# Side-chain changes in a minibinder against a GNAT acetyltransferase

The target was an acetyltransferase (GNAT) domain-containing protein from Actinomycetes, possibly one domain of a longer chain. Its site comprised a strand near the N-terminus, a neighbouring helical surface and the surrounding loops.

Target sequence: MYRVVLADGGQSVGSIGYWETEWRGGVVWETGWGILPEFQGRGLAALAARALVAVVGQAAGGHPALHAFPKVDNAPSNGVCRKAGFTLLGQVDLEYPKGNPIRSNDWYVDLRSTGTGSGTGASTGAGTSTG

Starting minibinder, 77 residues: MLSLKERVEKVYSAWIFFLDENGKEKLVYVVLKRDKVSNEKLMIASAIPANAPESTRKRAKERVEKAAKEIALSIFQ

The two are predicted to dock like this:
Amino acid sequence: MYRVVLADGGQSVGSIGYWETEWRGGVVWETGWGILPEFQGRGLAALAARALVAVVGQAAGGHPALHAFPKVDNAPSNGVCRKAGFTLLGQVDLEYPKGNPIRSNDWYVDLRSTGTGSGTGASTGAGTSTG
Amino acid sequence: MLSLKERVEKVYSAWIFFLDENGKEKLVYVVLKRDKVSNEKLMIASAIPANAPESTRKRAKERVEKAAKEIALSIFQ
């Protein structure tokens, strides 16, 4: 999880992260975020999500896809996915927490199309080598 | 006794394309930092117009890099 901080003034406004999750018999990246109420409605979640997509696309040892699963009725989070460049695949039934059924949208990014090509290092060159 | 400079790692930095809430094209410079001791992580970013000249891009990058260092020193202590 990353703490999201404004460069101007250093205010912490929320968090965003990604993690492995099992999906349809394989492993994918999953992302989630939260922006503090007083900073909501300013496009900050979409900015952070777009930055995260770029970060995950540059990470070595990655999976070919990044997903987000906001509830279908969570309009702000679905809007963030759309603005951050995710593709809506459809609705899915999940459990969150475990044992608690929910209906979510399946938003995804094909990380192979973001320029993460096999064996390519990160733009910084730091820590992207596999060997 | 690691100094904060030695324990803070820059994990990633790059320019990315972003469309803001008004539909204007922006370039976002992002810097990610990690505290090697606590494993705490920060994402610091700033956006400029996508058509900004190179001098403006260079200054914005320098500003974000400086802010990221200062914020990491403040937060990871």
């Amino acid at each position: 999880m990353y703490r999201v901080v404004l460069a101007d003034g250093g205010q912490s406004v929320g968090s965003i992260g990604y993690w492995e999750t099992e999906w349809r018999g394989g492993v994918v990246w999953e992302t989630g975020w939260g922006i503090l109420p007083e900073f909501q409605g300013r496009g900050l979640a979409a900015l952070a999500a777009r930055a995260l997509v770029a970060v995950v696309g540059q990470a070595a040892g990655g999976h070919p896809a990044l997903h987000a699963f906001p509830k279908v009725d969570n309009a702000p989070s679905n809007g963030v996915c759309r603005k951050a460049g995710f593709t809506l695949l459809g609705q899915v039934d999940l459990e969150y927490p475990k044992g608690n059924p929910i209906r979510s949208n399946d938003w995804y990014v094909d990380l192979r199309s973001t320029g993460t090509g096999s064996g390519t290092g990160a733009s910084t060159g730091a820590g992207t080598s596999t060997g | 006794m690691l100094s904060l400079k030695e324990r803070v790692e820059k994990v990633y930095s790059a320019w990315i394309f972003f469309l803001d809430e008004n539909g204007k094209e922006k370039l976002v410079y992002v810097v990610l930092k990690r505290d090697k001791v606590s494993n705490e992580k920060l994402m610091i970013a700033s956006a400029i117009p996508a058509n900004a000249p190179e001098s403006t891009r260079k200054r914005a990058k320098e500003r974000v890099e400086k802010a990221a260092k200062e914020i990491a020193l403040s937060i990871f202590q």

All structures and outcomes here were computed predictions, not laboratory measurements. Each mutant was made from, and compared with, the best design so far, called the baseline.

## 1. p.Ile44Leu

The binder was modified through p.Ile44Leu, and its predicted affinity for the target held steady. This mutation in its third strand moved a side-chain branch while preserving size and hydrophobicity. Neither design could be placed reliably on the target, so no contacts could be compared. The starting design remained the baseline.

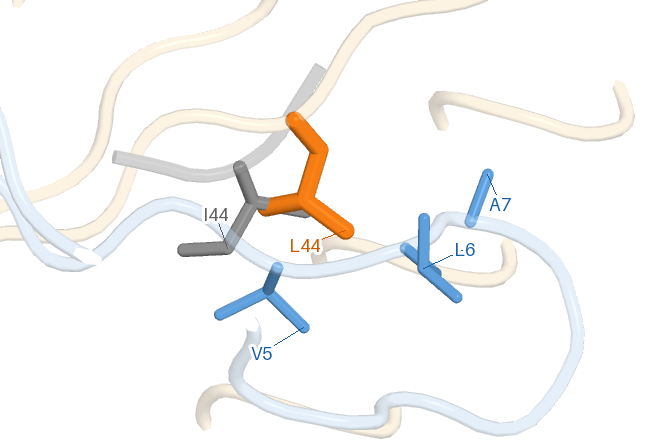
The p.Ile44Leu site near target Val5, Leu6 and Ala7, with the old side chain gray, the new one orange and target residues blue. Here and below, any dashes link polar atoms that lie close in one sampled model; the discussion ignores those that don't recur across predictions.

## 2. p.Lys41Tyr

The mutation p.Lys41Tyr was predicted to render the binder less potent at binding than the baseline. An aromatic ring replaced a flexible, positive side chain in the third strand. With the binding geometry still uncertain, contacts offered no explanation, and the mutation was dropped.

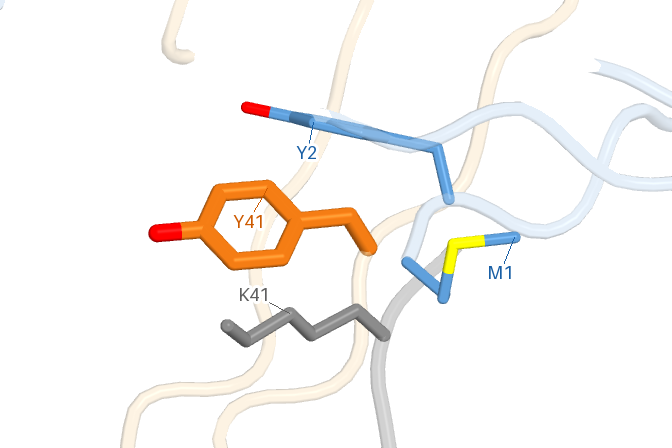
The p.Lys41Tyr site with target Met1 and Tyr2.

## 3. p.Ala14Leu and p.Leu19Pro

Were p.Ala14Leu and p.Leu19Pro adopted, the prediction ran, the target would be held far more tightly. A well-defined complex now appeared, in which both first-strand residues made only light contact: binder Leu14 with target Ala54, and binder Pro19 with target Arg50.

Such glancing contacts hardly explained so large a gain. Leucine added hydrophobic surface and proline restricted the backbone, either of which might have helped settle the binder, but their effects were not separated. Both entered the baseline.

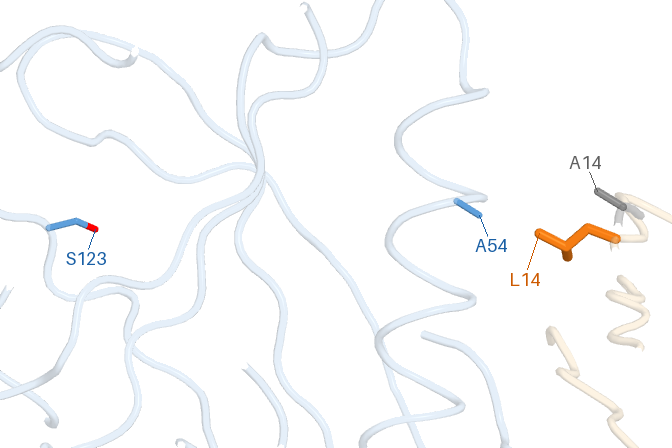
The p.Ala14Leu site with target Ala54 and Ser123.

## 4. p.Leu42Tyr and p.Ile71Leu

When it came to p.Leu42Tyr with p.Ile71Leu, predicted binding got far worse. Leu42, in the binder's third strand, had rested against target Arg3, while Ile71, in its helix, had covered target Val5, Ala7 and Gly10. The mutant had no dependable placement. A bulkier ring or altered branching could have spoiled this packing, and neither mutation was kept.

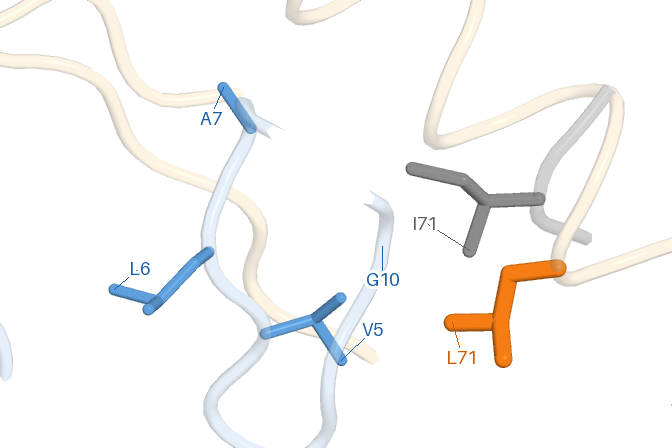
The p.Ile71Leu site with target Val5, Leu6, Ala7 and Gly10.

## 5. p.Glu21Met and p.Ala45Gly

Carrying p.Glu21Met and p.Ala45Gly, the binder formed a weaker modelled interaction than the baseline did. Its loop residue Glu21 had made a salt bridge with target Lys83, whereas neutral methionine lay against target Leu47. In the third strand, Gly45 retained alanine's backbone hydrogen bonds to target Val5 and Ala7, and binder Ala67 gained contact with that same Ala7.

The lost charge pair or glycine's greater flexibility might have been responsible. The baseline stood.

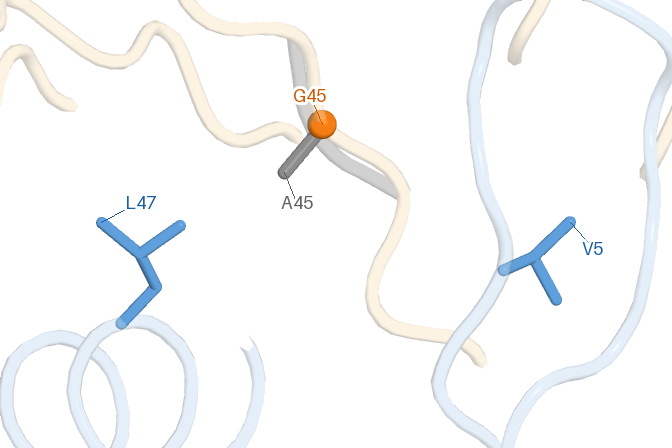
The p.Ala45Gly site with target Val5 and Leu47.

## 6. p.Phe18Ala

It was through p.Phe18Ala that the binder was next modified, and its predicted affinity rose sharply. Phe18, in the first strand, had contacted target Ala46, Leu47 and Arg50; alanine reached only Leu47. The binder shifted, bringing its Glu21 against target Arg42 and forming salt bridges from its Glu25 to target Arg50 and its Glu40 to target Arg3.

The ring had perhaps obstructed a better seating against the target helix, so that less local contact allowed a better overall fit. This mutant became the baseline.

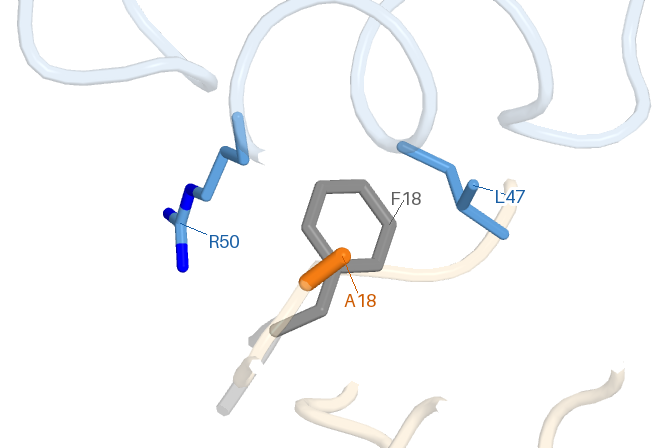
The p.Phe18Ala site with target Leu47 and Arg50, the old binder superimposed on the new pose.

## 7. p.Tyr12Arg

In the prediction, p.Tyr12Arg left the binder far less potent at binding. Its first-strand tyrosine had only grazed target Val55 and Gln58, and arginine found no lasting partner. The binder moved, losing the links from its Phe17 and Glu25 to target Arg50 and from its Val64 to target Ala7. Tyrosine may have steadied the orientation in a way a flexible, charged chain could not, and it was retained.

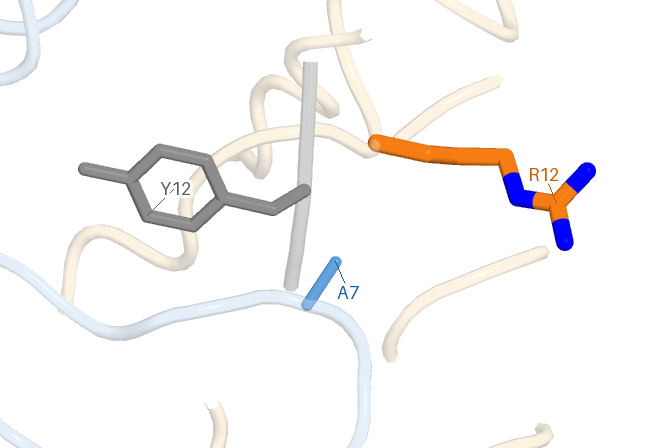
The p.Tyr12Arg site with target Ala7, the old binder superimposed on the new pose.

## 8. p.Ala60His

With p.Ala60His adopted, the target was expected to be held more tightly. Neither residue at this position in the binder's helix touched the target consistently, and binder Ala67 lost its contact with target Ala7. The contacts therefore did not explain the gain, although an effect within the binder was possible. His60 was carried forward.

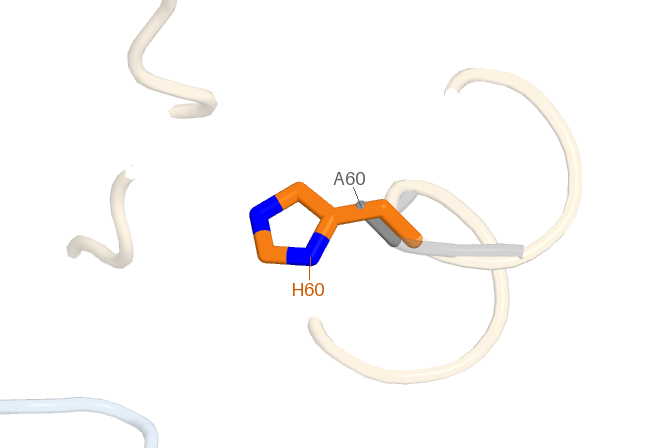
The p.Ala60His site, with no target residue near enough to be drawn.

## 9. p.Asp20Thr

As for p.Asp20Thr, computed binding got much worse. Asp20, ending the binder's first strand, had brushed target Gly43, while threonine made no stable contact. Nearby, binder Ala18 lost target Leu47, and binder Pro19 lost target Ala46 and Lys83. Aspartate often stabilises turns, so it may have positioned these neighbours. It stayed in the baseline.

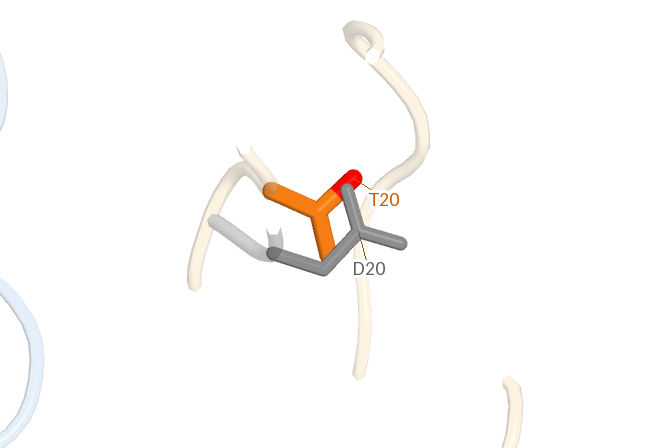
The p.Asp20Thr site, with no target residue within drawing range.

## 10. p.Glu25Asp

Bearing p.Glu25Asp, the binder formed a predicted interaction far weaker than the baseline's. Its second-strand salt bridge to target Arg50 disappeared. Binder Ile16 gained contact with target Leu47, but binder Ala18 and Pro19 lost the same packing as in the preceding mutant. Aspartate preserved the charge but was one methylene shorter, suggesting that reach mattered. Glu25 was kept.

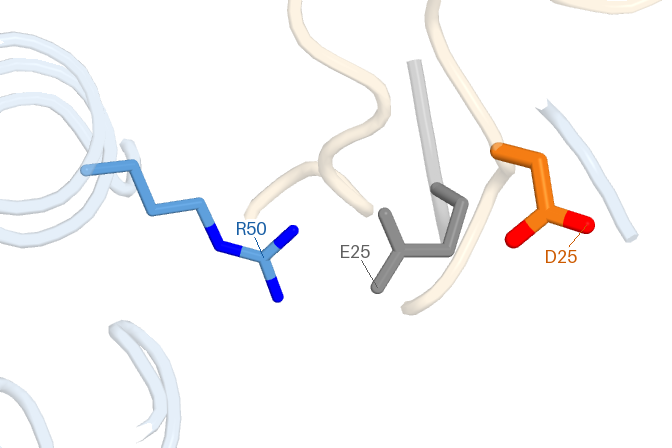
The p.Glu25Asp site with target Arg50.

## 11. p.Phe17Met

The binder was altered through p.Phe17Met, and its computed affinity stayed about level. Both residues hydrogen-bonded to target Arg50 through the backbone of the binder's first strand, which probably explained why the ring was dispensable. The baseline kept Phe17.

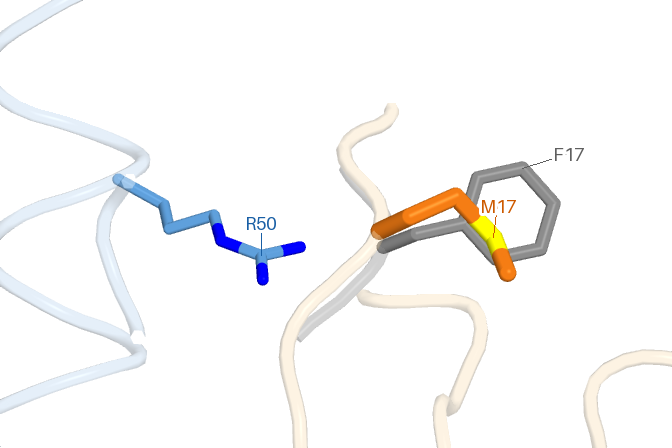
The p.Phe17Met site with target Arg50.

## 12. p.Ile44Leu and p.Ala45Leu

Together, p.Ile44Leu and p.Ala45Leu were predicted to make the binder less potent at binding. Its residue 44 switched from target Ala7 to Val5. Binder Leu45 kept the backbone bonds to target Val5 and Ala7 and added packing against target Val4, Leu47 and Ala48.

Elsewhere, binder Met43 gained target Leu52 and binder Ile75 moved from target Arg3 to Val5, while binder Pro19 and Ile71 lost target Ala46 and Val5, respectively. The new packing apparently came at the expense of the existing fit, and the pair was discarded.

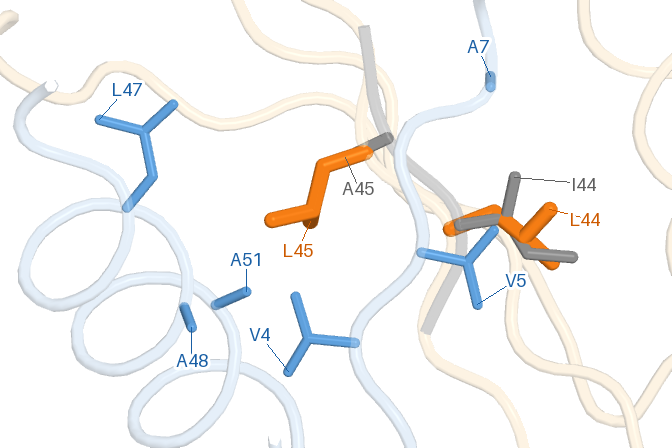
The p.Ile44Leu and p.Ala45Leu sites with target Val4, Val5, Ala7, Leu47, Ala48 and Ala51.

## 13. p.Lys41Tyr

Were p.Lys41Tyr adopted in this later baseline, the target would be held far more weakly, according to the prediction. Like lysine, tyrosine lay against target Tyr2 and paired with the backbone of target Arg3. Farther along the strand, however, binder Ala45 lost its backbone bonds to target Val5 and Ala7, and binder Ser46 its hydrogen bond to target Asp8. The ring may have disturbed the strand's alignment. Lys41 remained.

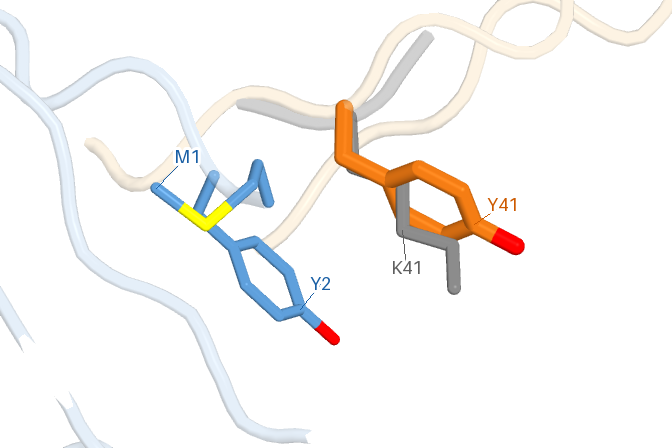
The p.Lys41Tyr site beside target Met1 and Tyr2.

## 14. p.Met43Val

When it came to p.Met43Val, modelled binding got far worse. Met43, in the binder's third strand, had reached among target Tyr2, Ile16, Ala48 and Ala51 while its backbone bonded to target Arg3 and Val5. With valine, no reliable complex emerged. Although valine generally suits strands, it was probably too short to fill this hydrophobic pocket, and methionine was retained.

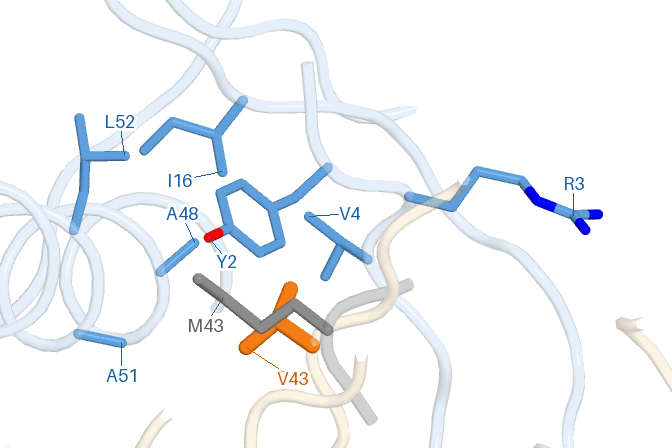
The p.Met43Val site with target residues including Tyr2, Ile16, Ala48 and Ala51.

## 15. p.Phe17Ile

Carrying p.Phe17Ile, the binder formed a predicted interaction that roughly matched the baseline's. The backbone bond to target Arg50 again survived. Binder Glu25 lost its salt bridge to that arginine and binder Ile75 its contact with target Arg3, without evident cost. The broken bridge alone was thus unlikely to explain the earlier p.Glu25Asp result. The baseline was unchanged.

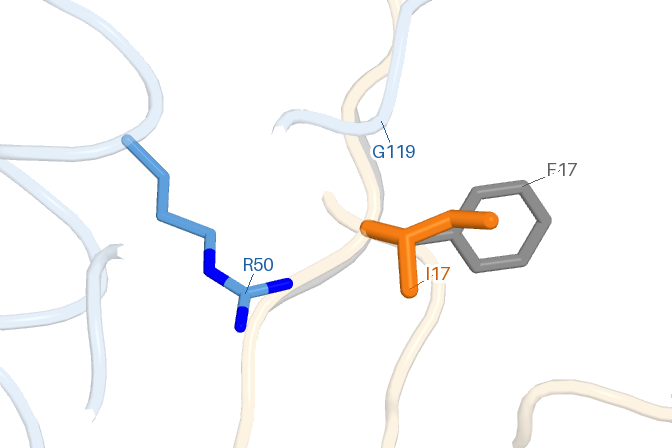
The p.Phe17Ile site with target Arg50 and Gly119.

## 16. p.Leu32Ile and p.Leu42Tyr

The binder was modified through p.Leu32Ile and p.Leu42Tyr, and its predicted affinity fell. Its second-strand residue 32 kept target Tyr2 but lost Val55, while its Tyr42 still met target Arg3. Binder Ile44 and Ala67 gained target Val5 and Ala7, respectively, whereas binder Val30 and Ile75 lost target Ala51 and Arg3.

Poorer coverage of the target helix was a plausible cause, but neither mutation was tested alone, and neither was kept.

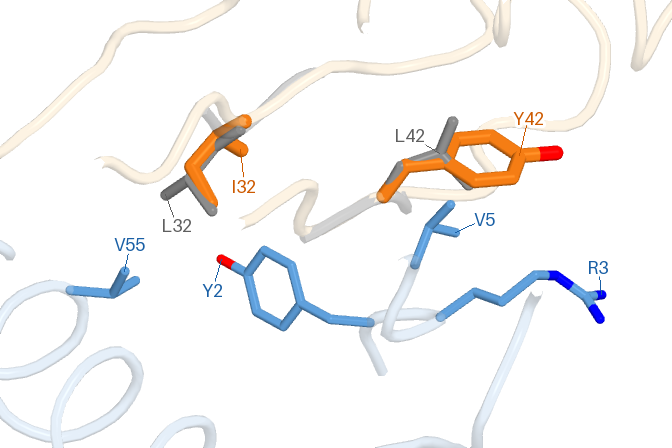
The p.Leu32Ile and p.Leu42Tyr sites with target Tyr2, Arg3, Val5 and Val55.

## 17. p.Ser46Tyr

The mutation p.Ser46Tyr was expected to render the binder much less potent at binding. Serine, in the third strand, had hydrogen-bonded to target Asp8; tyrosine instead leaned against target Ala7 and Asp8. Binder Pro19 also lost target Lys83, and binder Ile75 lost target Arg3. The ring presumably carried its hydroxyl too far out to replace serine's, and Ser46 stayed.

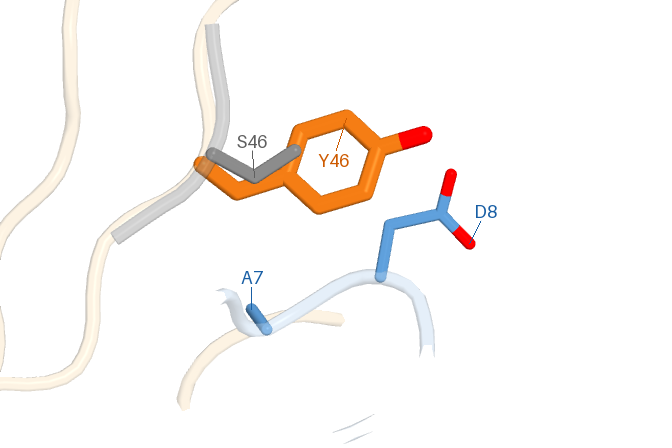
The p.Ser46Tyr site with target Ala7 and Asp8.

## 18. p.Pro19Lys

Were p.Pro19Lys adopted, the predicted hold on the target would be far weaker. Binder Pro19 had nestled against target Ala46, Arg50 and Lys83, but lysine made no persistent contact. Binder Ala18, Glu25 and Ser46 also lost their respective target partners, Leu47, Arg50 and Asp8. Lost rigidity, repulsion from the nearby positive charges, or both could have contributed. Proline was retained.

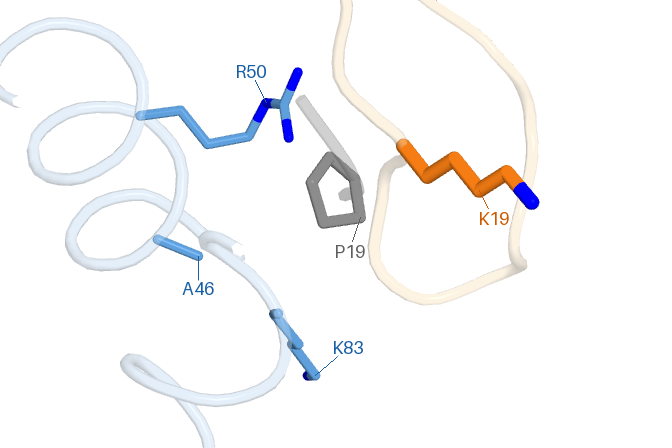
The p.Pro19Lys site with target Ala46, Arg50 and Lys83.

## The best design and what the target favored

Mutant 8 ranked best, combining p.Ala14Leu, p.Phe18Ala, p.Leu19Pro and p.Ala60His. Its interface was confidently modelled, and its predicted binding far exceeded that of the start.

Final sequence: MLSLKERVEKVYSLWIFAPDENGKEKLVYVVLKRDKVSNEKLMIASAIPANAPESTRKRHKERVEKAAKEIALSIFQ

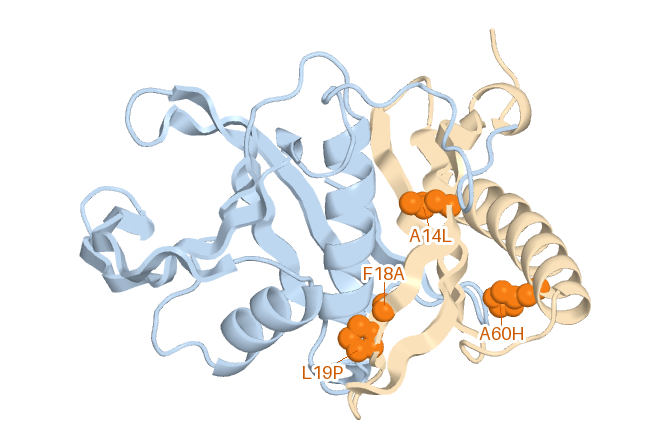
The final complex, with the target pale blue, the binder pale orange and side chains differing from the start shown as orange spheres.

The predictions favored a binder strand paired with the target's N-terminal segment, through backbone bonds from binder Lys41, Met43 and Ala45 to target Arg3, Val5 and Ala7. Along this binder strand, they preferred a long hydrophobic side chain at 43, a small hydrogen-bonding one at 46 and lysine over tyrosine at 41. The binder's helix covered the same segment with aliphatic Val64, Ile71 and Ile75.

Against the target's helical surface, they favored a binder with aromatic Tyr12, small Ala18, rigid Pro19, Asp20 beside the loop and the longer acid, glutamate, at 25. Binder position 17, which bonded through its backbone, tolerated each hydrophobic side chain tried. Leu14 was never assessed alone, and the benefit of His60 remained unexplained.

The predictions argued against added bulk at binder positions 18, 41 and 46, shortening at 25 and 43, threonine at 20, and positive charge at 12 and 19. Evidence for keeping binder Glu21, Leu32, Leu42, Ala45 and Ile71 was less certain, because it came only from paired mutations.